# Mutating an antibody Fv against an archaeal dehydratase

The target, a putative pterin-4-alpha-carbinolamine dehydratase from Archaea: MVSELTKMKCKPCEGGVPPLKGEDLQKNLEQVEGWEIIEEHHLVKEWKFPDFKTALEFVNNIGEIAEEQGHHPNIDFTWGKVKISFWTHSIGGLSVNDFIMAAKIDDLEI

The starting Fv: VH: EVQLLESGGGLVQPGGSLRLSCAASGFTFSDYAMAWVRQAPGKGLEWVSRIKDDGSRTHYADSVKGRFTISRDNSKNTLYLQMNSLRAEDTAVYYCAGEPSFSSDSTYGPYRTGYIHWGQGTLVTVSS VL: DIQMTQSPSSLSASVGDRVTITCRASQSIRYYVAWYQQKPGKAPKLLIYKASNLHTGVPSRFSGSGSGTEFSLTISGLQPDDFATYYCQQEYTARKTFGQGTKVEIK

Predicted starting complex, target first:
């Protein structure tokens, strides 16, 4: 299912904007696949791959989106596994940008 | 010999429905992501919809979203396109196309070889 | 969606000519471009995938290049069999949009 979030662009998030909470988090979470929200603070997903080369290629595809959108993940990967975490540092929690990135990553061919 | 054979095209009035089928043979259907690509008379190729090899993910062009439904039955080696609320602008030859989900060449990560298998197309005409 | 813009829309050339068709993506797609050839009344055929890899059985006079947002298909030593319409397609995302096509005609 293609999310409407995939059509949005990340925008700079200035301090003073409150993090998403409660129902707003759930509404956004329903538009992405397989992501978990941790402590209402960050969004996490893991993928498994057959080897290091395929994990690295996926990381590079994510990096391309992150540079285009100006919103960057924490990337943790090793042989056969990639873990991506997002949060918006300026607000200390989750913004729509984190979900926009998750939706765009979900739209990548795997 | 690889074959993709589309069927189900024909003449239909605006607002009508059609169901296209694409029968696959000569390759392991369940290892392929499948797509519908259409071409209006005298126009270019338009990607319409795709479905993952296991059927778990589907994607649609904005022009057909909410009206068309792609599906597959891997036990029958068949791809489907249910087309509802048809419009004159949907008039086209509809092609079935397949892309391997994996490449035996693992030099790069997930491989996207493009559509290596194509059917002959089936004509859908939407006219009063 | 990622828009793919081809140029030119058509061109005329002679057998033996070198022709180049370009394709521009509305955002970076790294090297995830495929090129197709289509003759009237026939299904498209894959020529090039991942910007520069020749599909099995495609003559070596076809080559592809580019990365990021700009890509090209080159035919070196145009043959009679090469008069056709050519399409690029992005494969970076699951919504695999095509360019509008380039018709190559005999001069």
């Amino acid at each position: 299912m293609v999310s409407e979030l995939t059509k949005m662009k990340c925008k700079p998030c200035e301090g003073g904007v409150p993090p998403l909470k409660g129902e707003d988090l759930q509404k956004n979470l329903e538009q992405v696949e397989g992501w978990e929200i941790i402590e209402e603070h960050h969004l996490v997903k893991e993928w498994k791959f057959p080897d290091f080369k395929t994990a690295l290629e996926f990381v590079n595809n994510i990096g391309e989106i992150a540079e285009e959108q100006g919103h960057h993940p924490n990337i943790d990967f090793t042989w056969g596994k990639v873990k991506i975490s997002f949060w918006t540092h300026s607000i200390g929690g989750l913004s729509v940008n984190d979900f926009i990135m998750a939706a765009k990553i979900d739209d990548l061919e795997i | 010999e690889v074959q993709l054979l589309e069927s189900g095209g024909g003449l239909v009035q605006p607002g009508g429905s059609l169901r296209l089928s694409c029968a696959a043979s000569g390759f392991t259907f369940s290892d392929y992501a499948m797509a519908w690509v259409r071409q209006a008379p005298g126009k270019g190729l338009e990607w319409v919809s795709r479905i993952k090899d296991d059927g778990s993910r589907t994607h649609y062009a904005d022009s057909v979203k909410g009206r068309f439904t792609i599906s597959r039955d891997n036990s029958k080696n068949t791809l489907y396109l249910q087309m509802n609320s048809l419009r004159a602008e949907d008039t086209a030859v509809y092609y079935c196309a397949g892309e391997p989900s994996f490449s035996s060449d693992s030099t790069y990560g997930p491989y996207r070889t493009g559509y290596i298998h194509w059917g002959q197309g089936t004509l859908v005409t939407v006219s009063s | 969606d990622i828009q793919m813009t081809q140029s030119p829309s058509s061109l005329s050339a002679s057998v033996g000519d070198r022709v180049t068709i370009t394709c521009r993506a509305s955002q970076s797609i790294r090297y995830y471009v495929a090129w197709y050839q289509q003759k009237p009344g026939k299904a498209p055929k894959l020529l090039i995938y991942k910007a520069s890899n020749l599909h099995t059985g495609v003559p070596s006079r076809f080559s592809g290049s580019g990365s990021g947002t700009e890509f090209s298909l080159t035919i070196s030593g145009l043959q009679p069999d090469d008069f056709a319409t050519y399409y690029c397609q992005q494969e970076y995302t699951a919504r695999k949009t095509f360019g509008q096509g380039t018709k190559v005609e005999i001069k």

Numbering is sequential along each chain. Antibody residues are marked HC (heavy chain) or LC (light chain); unmarked residues belong to the target. Nothing here was made or assayed, and all structures and binding effects are predictions.

At the start, CDR-L1 lay against the target's helical Glu57, Asn60, Asn61 and Glu64. CDR-L3 reached Asn61, Glu64, Ile65 and the C-terminal stretch from Asp107 to Glu109, while HC Arg50 formed a salt bridge with Glu109. Each round mutated the best design so far, called the working design.

## 1. HC p.Gly109Ser

The mutation HC p.Gly109Ser was predicted to be neutral for binding and was not kept. The CDR-H3 glycine had only grazed Lys53, and serine found no lasting partner. LC Arg95 also lost contact with Val2, at no evident cost.

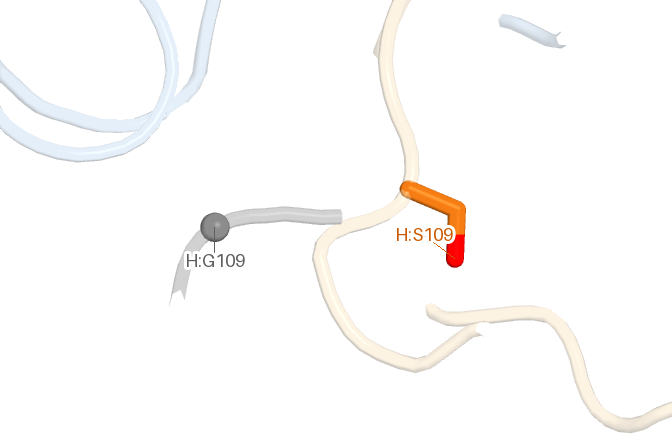
HC p.Gly109Ser, with the old side chain gray and the new orange; target residues, blue in close-ups, are too distant to appear. Only one of the repeated predictions is pictured each time, with dashes for its possible hydrogen bonds; the discussion ignores those that don't recur across predictions.

## 2. LC p.Tyr92Phe

The predicted affinity of LC p.Tyr92Phe came out ahead, making it the working design. This CDR-L3 ring still rested against Asn61, Glu64, Ile65 and Leu108, and the backbone hydrogen bond with Glu109 survived. Removing the hydroxyl sacrificed a hydrogen bond to the Asn61 backbone. That bond may not have repaid the cost of stripping water from a polar group in a partly hydrophobic site.

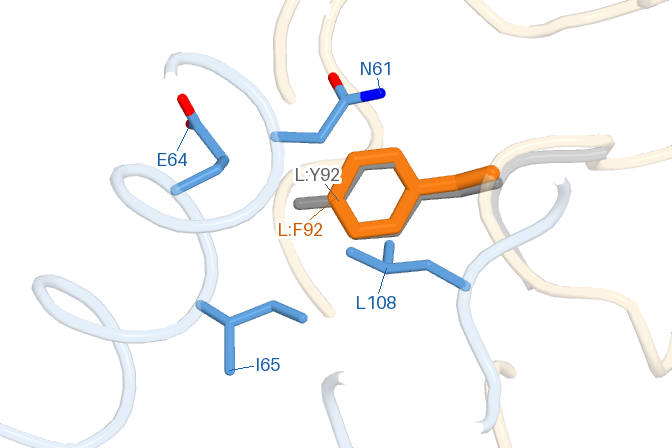
LC p.Tyr92Phe with target Asn61, Glu64, Ile65 and Leu108.

## 3. LC p.His55Gln

Between the working design and LC p.His55Gln, neither was the better predicted binder, so histidine stayed. Neither side chain at this CDR-L2 position engaged the target consistently.

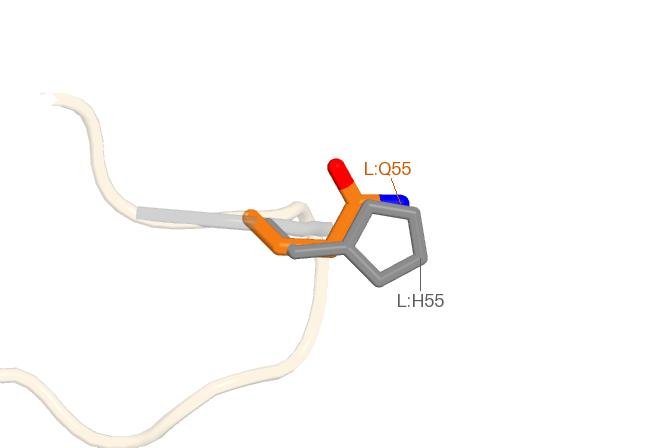
LC p.His55Gln, with no target residue near enough to draw.

## 4. LC p.Thr93Lys

The change LC p.Thr93Lys was computed to be strongly destabilizing for binding and was rejected. Both threonine and lysine lay against Asp107, so the contacts did not explain the loss. Lysine gained no salt bridge, and its charge may have been unwelcome near the target's Lys104.

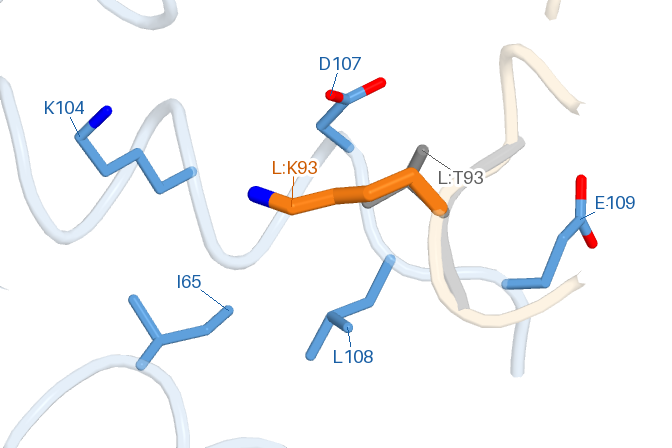
LC p.Thr93Lys with target Ile65, Lys104, Asp107, Leu108 and Glu109.

## 5. LC p.Arg30Ser

In predicted affinity, LC p.Arg30Ser fell far behind, and arginine was retained. In CDR-L1 it had formed a salt bridge with Glu57, hydrogen-bonded to Asn61 and lain along Asn60, Asn61 and Glu64. Serine reached only Glu64. LC Ser28 also lost its packing against Glu64, and LC Tyr31 its bond to Glu57. Arginine's length and charge apparently anchored the loop on this acidic helix.

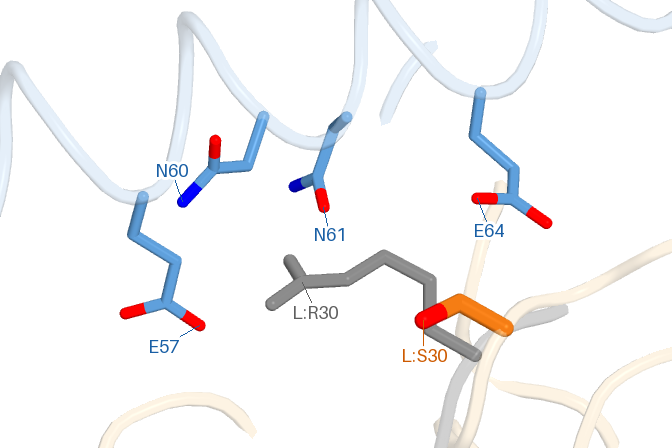
LC p.Arg30Ser with target Glu57, Asn60, Asn61 and Glu64.

## 6. LC p.Phe92Val

Of the working design and LC p.Phe92Val, the better predicted binder was by far the working design. The variant could not be placed reliably on the target, leaving its contacts unknown. Valine was plausibly too short to span the surface the ring had covered.

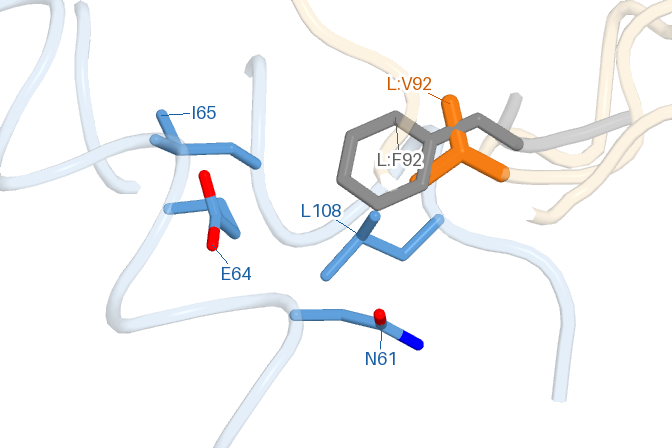
LC p.Phe92Val with target Asn61, Glu64, Ile65 and Leu108.

## 7. LC p.Phe92Ile

The mutation LC p.Phe92Ile was predicted to destabilize binding severely and was discarded. Isoleucine kept the Asn61 contact and the backbone bond with Glu109 but lost Glu64, Ile65 and Leu108. Together with valine, it suggested that hydrophobicity was insufficient: the site seemed to need a ring's reach and flat shape.

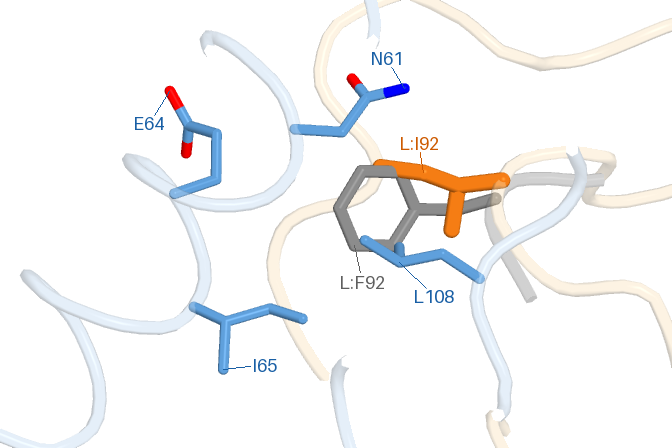
LC p.Phe92Ile with target Asn61, Glu64, Ile65 and Leu108.

## 8. HC p.Tyr108Ser/p.Gly109Ala and LC p.Ser28Ile

The modelled affinity of HC p.Tyr108Ser/p.Gly109Ala with LC p.Ser28Ile came out even, leaving the working design unchanged. Both HC residues had merely brushed Lys53; HC Ser108 skimmed Asp51 and Lys53, and HC Ala109 had no regular contact. LC Ile28 still touched Glu64 without serine's hydrogen bond, while LC Phe92 lost its Glu64 contact. These contacts may have mattered little, or the effects may have cancelled.

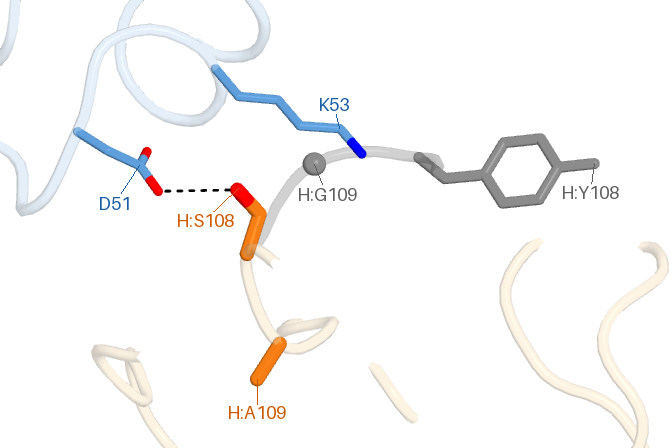
HC p.Tyr108Ser/p.Gly109Ala with target Asp51 and Lys53.

## 9. HC p.Ser106Gly/p.Thr107Lys and LC p.Tyr31Leu

Set against HC p.Ser106Gly/p.Thr107Lys with LC p.Tyr31Leu, the working design remained the better predicted binder. HC Gly106 traded a backbone hydrogen bond to Lys53 for a glancing contact with Pro50, and HC Lys107 found no partner. LC Leu31 could not replace tyrosine's hydrogen bond to Glu57, whose salt bridge moved from LC Arg30 to LC Lys50. Disturbing that network was a plausible cause, although no mutation was tested alone.

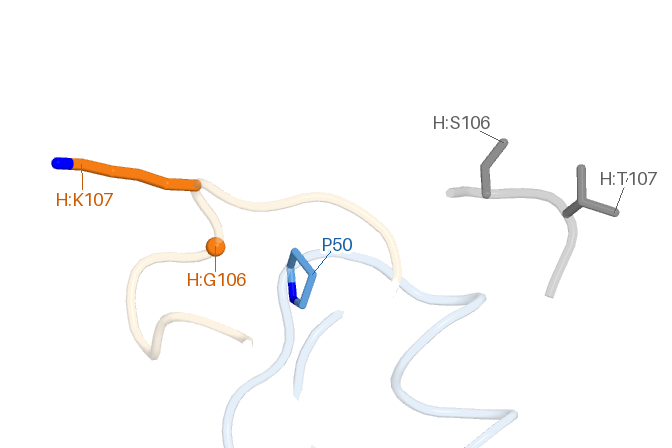
HC p.Ser106Gly/p.Thr107Lys with target Pro50.

## 10. HC p.Arg50Asn/p.Ser106Leu and LC p.Thr93Leu

The combination of HC p.Arg50Asn/p.Ser106Leu and LC p.Thr93Leu was predicted to stabilize binding and became the working design. HC Leu106 exchanged the bond to Lys53 for packing against Lys48, Phe49 and Pro50, a surface suited to a nonpolar side chain. LC Leu93 stayed against Asp107. In CDR-H2, HC Asn50 gave up the Glu109 salt bridge and lightly touched Ile110.

The Fv also settled differently. HC Lys52 met Ile110, HC Arg57 replaced HC Arg112 at Glu109, and HC Glu99 no longer lay near that like-charged residue. This round could not apportion credit among the mutations.

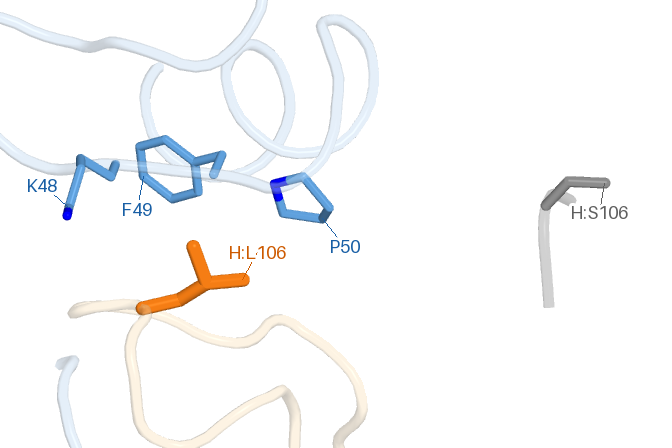
HC p.Ser106Leu with target Lys48, Phe49 and Pro50.

## 11. HC p.Ser101Gly/p.Thr113Pro and LC p.Lys96His

For HC p.Ser101Gly/p.Thr113Pro with LC p.Lys96His, predicted affinity came out level, and the variant was set aside. Neither CDR-H3 position held the target before or after. Histidine made looser contact with Ile110 than LC Lys96 had, with no apparent net penalty.

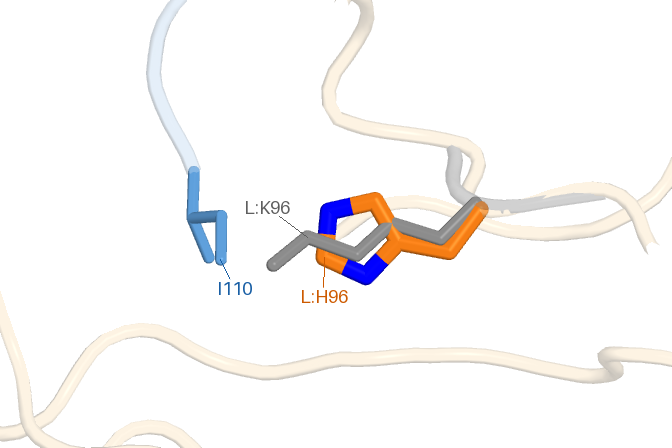
LC p.Lys96His with target Ile110.

## 12. HC p.Asn50Arg

Of the working design and the reversion HC p.Asn50Arg, the working design was expected to bind better, so asparagine stayed. Arginine restored its Glu109 salt bridge, HC Arg112 returned to Glu109, and HC Tyr111 met Ile110. However, HC Arg57 lost its packing and backbone bond there, and HC Lys52 left Ile110. This isolated a benefit of asparagine in this background, probably from leaving room for a better arrangement around the target's C terminus.

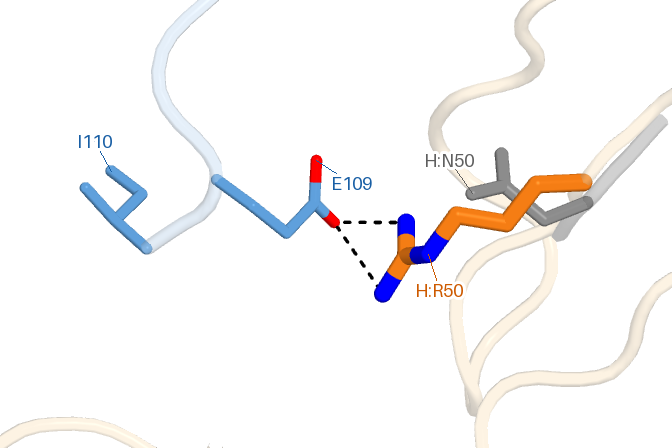
HC p.Asn50Arg with target Glu109 and Ile110.

## 13. LC p.Ala94Asn

The change LC p.Ala94Asn was modelled as destabilizing for binding and was dropped. Asparagine preserved alanine's backbone bond with Asp107 and its Ile110 contact, and added hydrogen bonds to the Asp107 and Glu109 backbones. Elsewhere, HC His59 lost its bond to Glu109, HC Pro110 left Thr54, and LC Lys96 left Ile110. The larger side chain seemingly displaced more than it contributed.

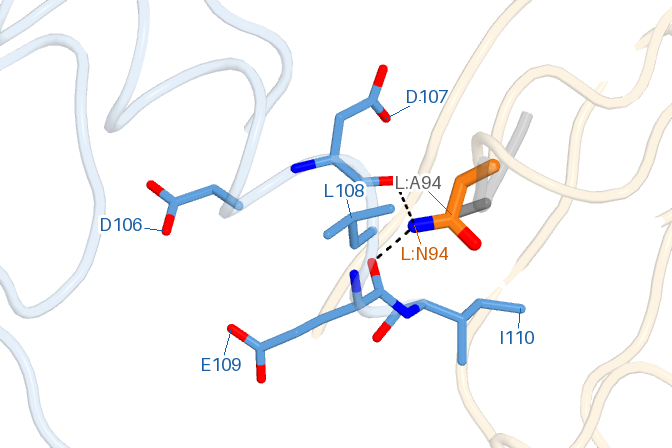
LC p.Ala94Asn with target Asp106 through Ile110.

## 14. HC p.Ala33Val/p.Arg57Lys/p.Tyr108Leu

The computed affinity of HC p.Ala33Val/p.Arg57Lys/p.Tyr108Leu came out behind, and the working design stood. HC Val33 touched Ile110 as alanine had. HC Lys57 kept Ile110 and formed a salt bridge with Glu109, but lacked arginine's bridge to Glu33 and its bonds to the Asp106, Glu109 and Ile110 backbones.

HC Tyr108, peripheral in round 8, had by now come to lie against Phe49, Phe58, Leu108 and Glu109, hydrogen-bonding to Asn61. Leucine only grazed Glu57. Losing either the arginine or the ring could have explained the decline.

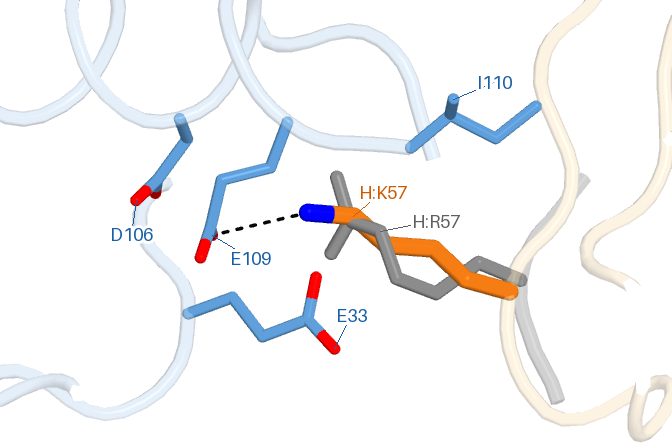
HC p.Arg57Lys with target Glu33, Asp106, Glu109 and Ile110.

## 15. HC p.Ala33Pro and LC p.Ser28Asp/p.Arg30Tyr

Compared with HC p.Ala33Pro plus LC p.Ser28Asp/p.Arg30Tyr, the working design was much the better predicted binder and was kept. HC Pro33 maintained the Ile110 contact. LC Asp28 lost Glu64, perhaps through charge repulsion, and LC Tyr30 retained only Glu64. The Fv moved, and new bonds from HC Arg112 to Asn61 and LC Lys50 to Glu57 evidently did not compensate. The result echoed round 5, although the blame could not be assigned to one mutation.

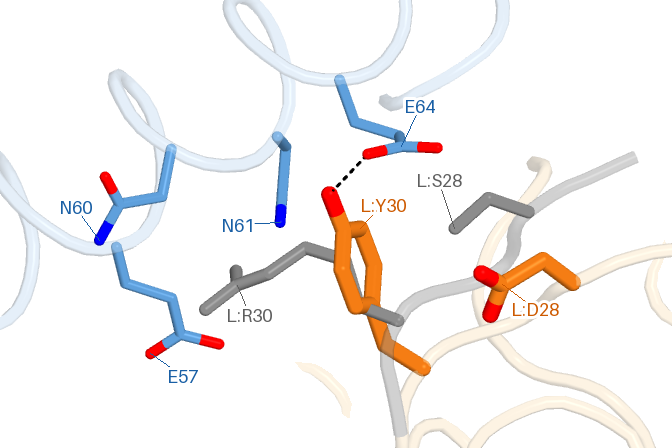
LC p.Ser28Asp/p.Arg30Tyr with target Glu57, Asn60, Asn61 and Glu64.

## What the target wants from a binder

The best design overall came from round 10: VH: EVQLLESGGGLVQPGGSLRLSCAASGFTFSDYAMAWVRQAPGKGLEWVSNIKDDGSRTHYADSVKGRFTISRDNSKNTLYLQMNSLRAEDTAVYYCAGEPSFSSDLTYGPYRTGYIHWGQGTLVTVSS VL: DIQMTQSPSSLSASVGDRVTITCRASQSIRYYVAWYQQKPGKAPKLLIYKASNLHTGVPSRFSGSGSGTEFSLTISGLQPDDFATYYCQQEFLARKTFGQGTKVEIK

It carried HC p.Arg50Asn/p.Ser106Leu and LC p.Tyr92Phe/p.Thr93Leu. It was predicted to bind far better than the starting Fv, with a confidently modelled interface.

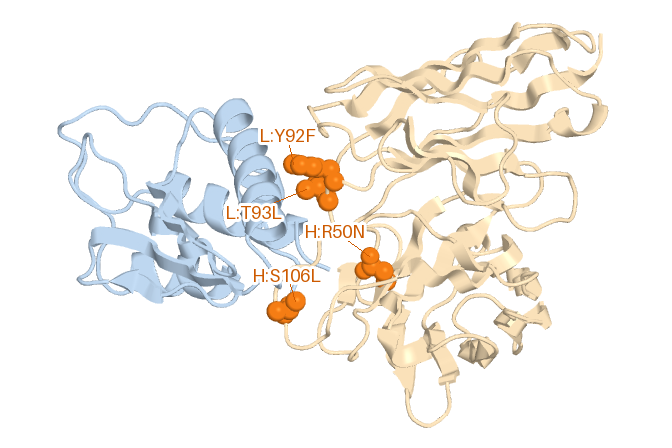
The final complex, with the target pale blue, the binder pale orange and side chains differing from the start as orange spheres.

On the acidic helix, the predictions favored a long, positive LC Arg30, supported by hydrogen bonds from LC Tyr31 and LC Tyr32. Beside Ile65 and Leu108, they favored an aromatic ring at LC 92, preferably phenylalanine. At the C terminus, they preferred asparagine to arginine at HC 50, a small alanine at LC 94 and an uncharged residue at LC 93. HC Arg57, HC Leu106 and HC Tyr108 supplied backbone hydrogen bonding, nonpolar contact and aromatic packing, respectively, though none was tested alone.

The predictions argued against replacing LC Arg30, placing valine or isoleucine at LC 92, putting lysine at LC 93, and adding a salt bridge or hydrogen bond that displaced neighboring contacts.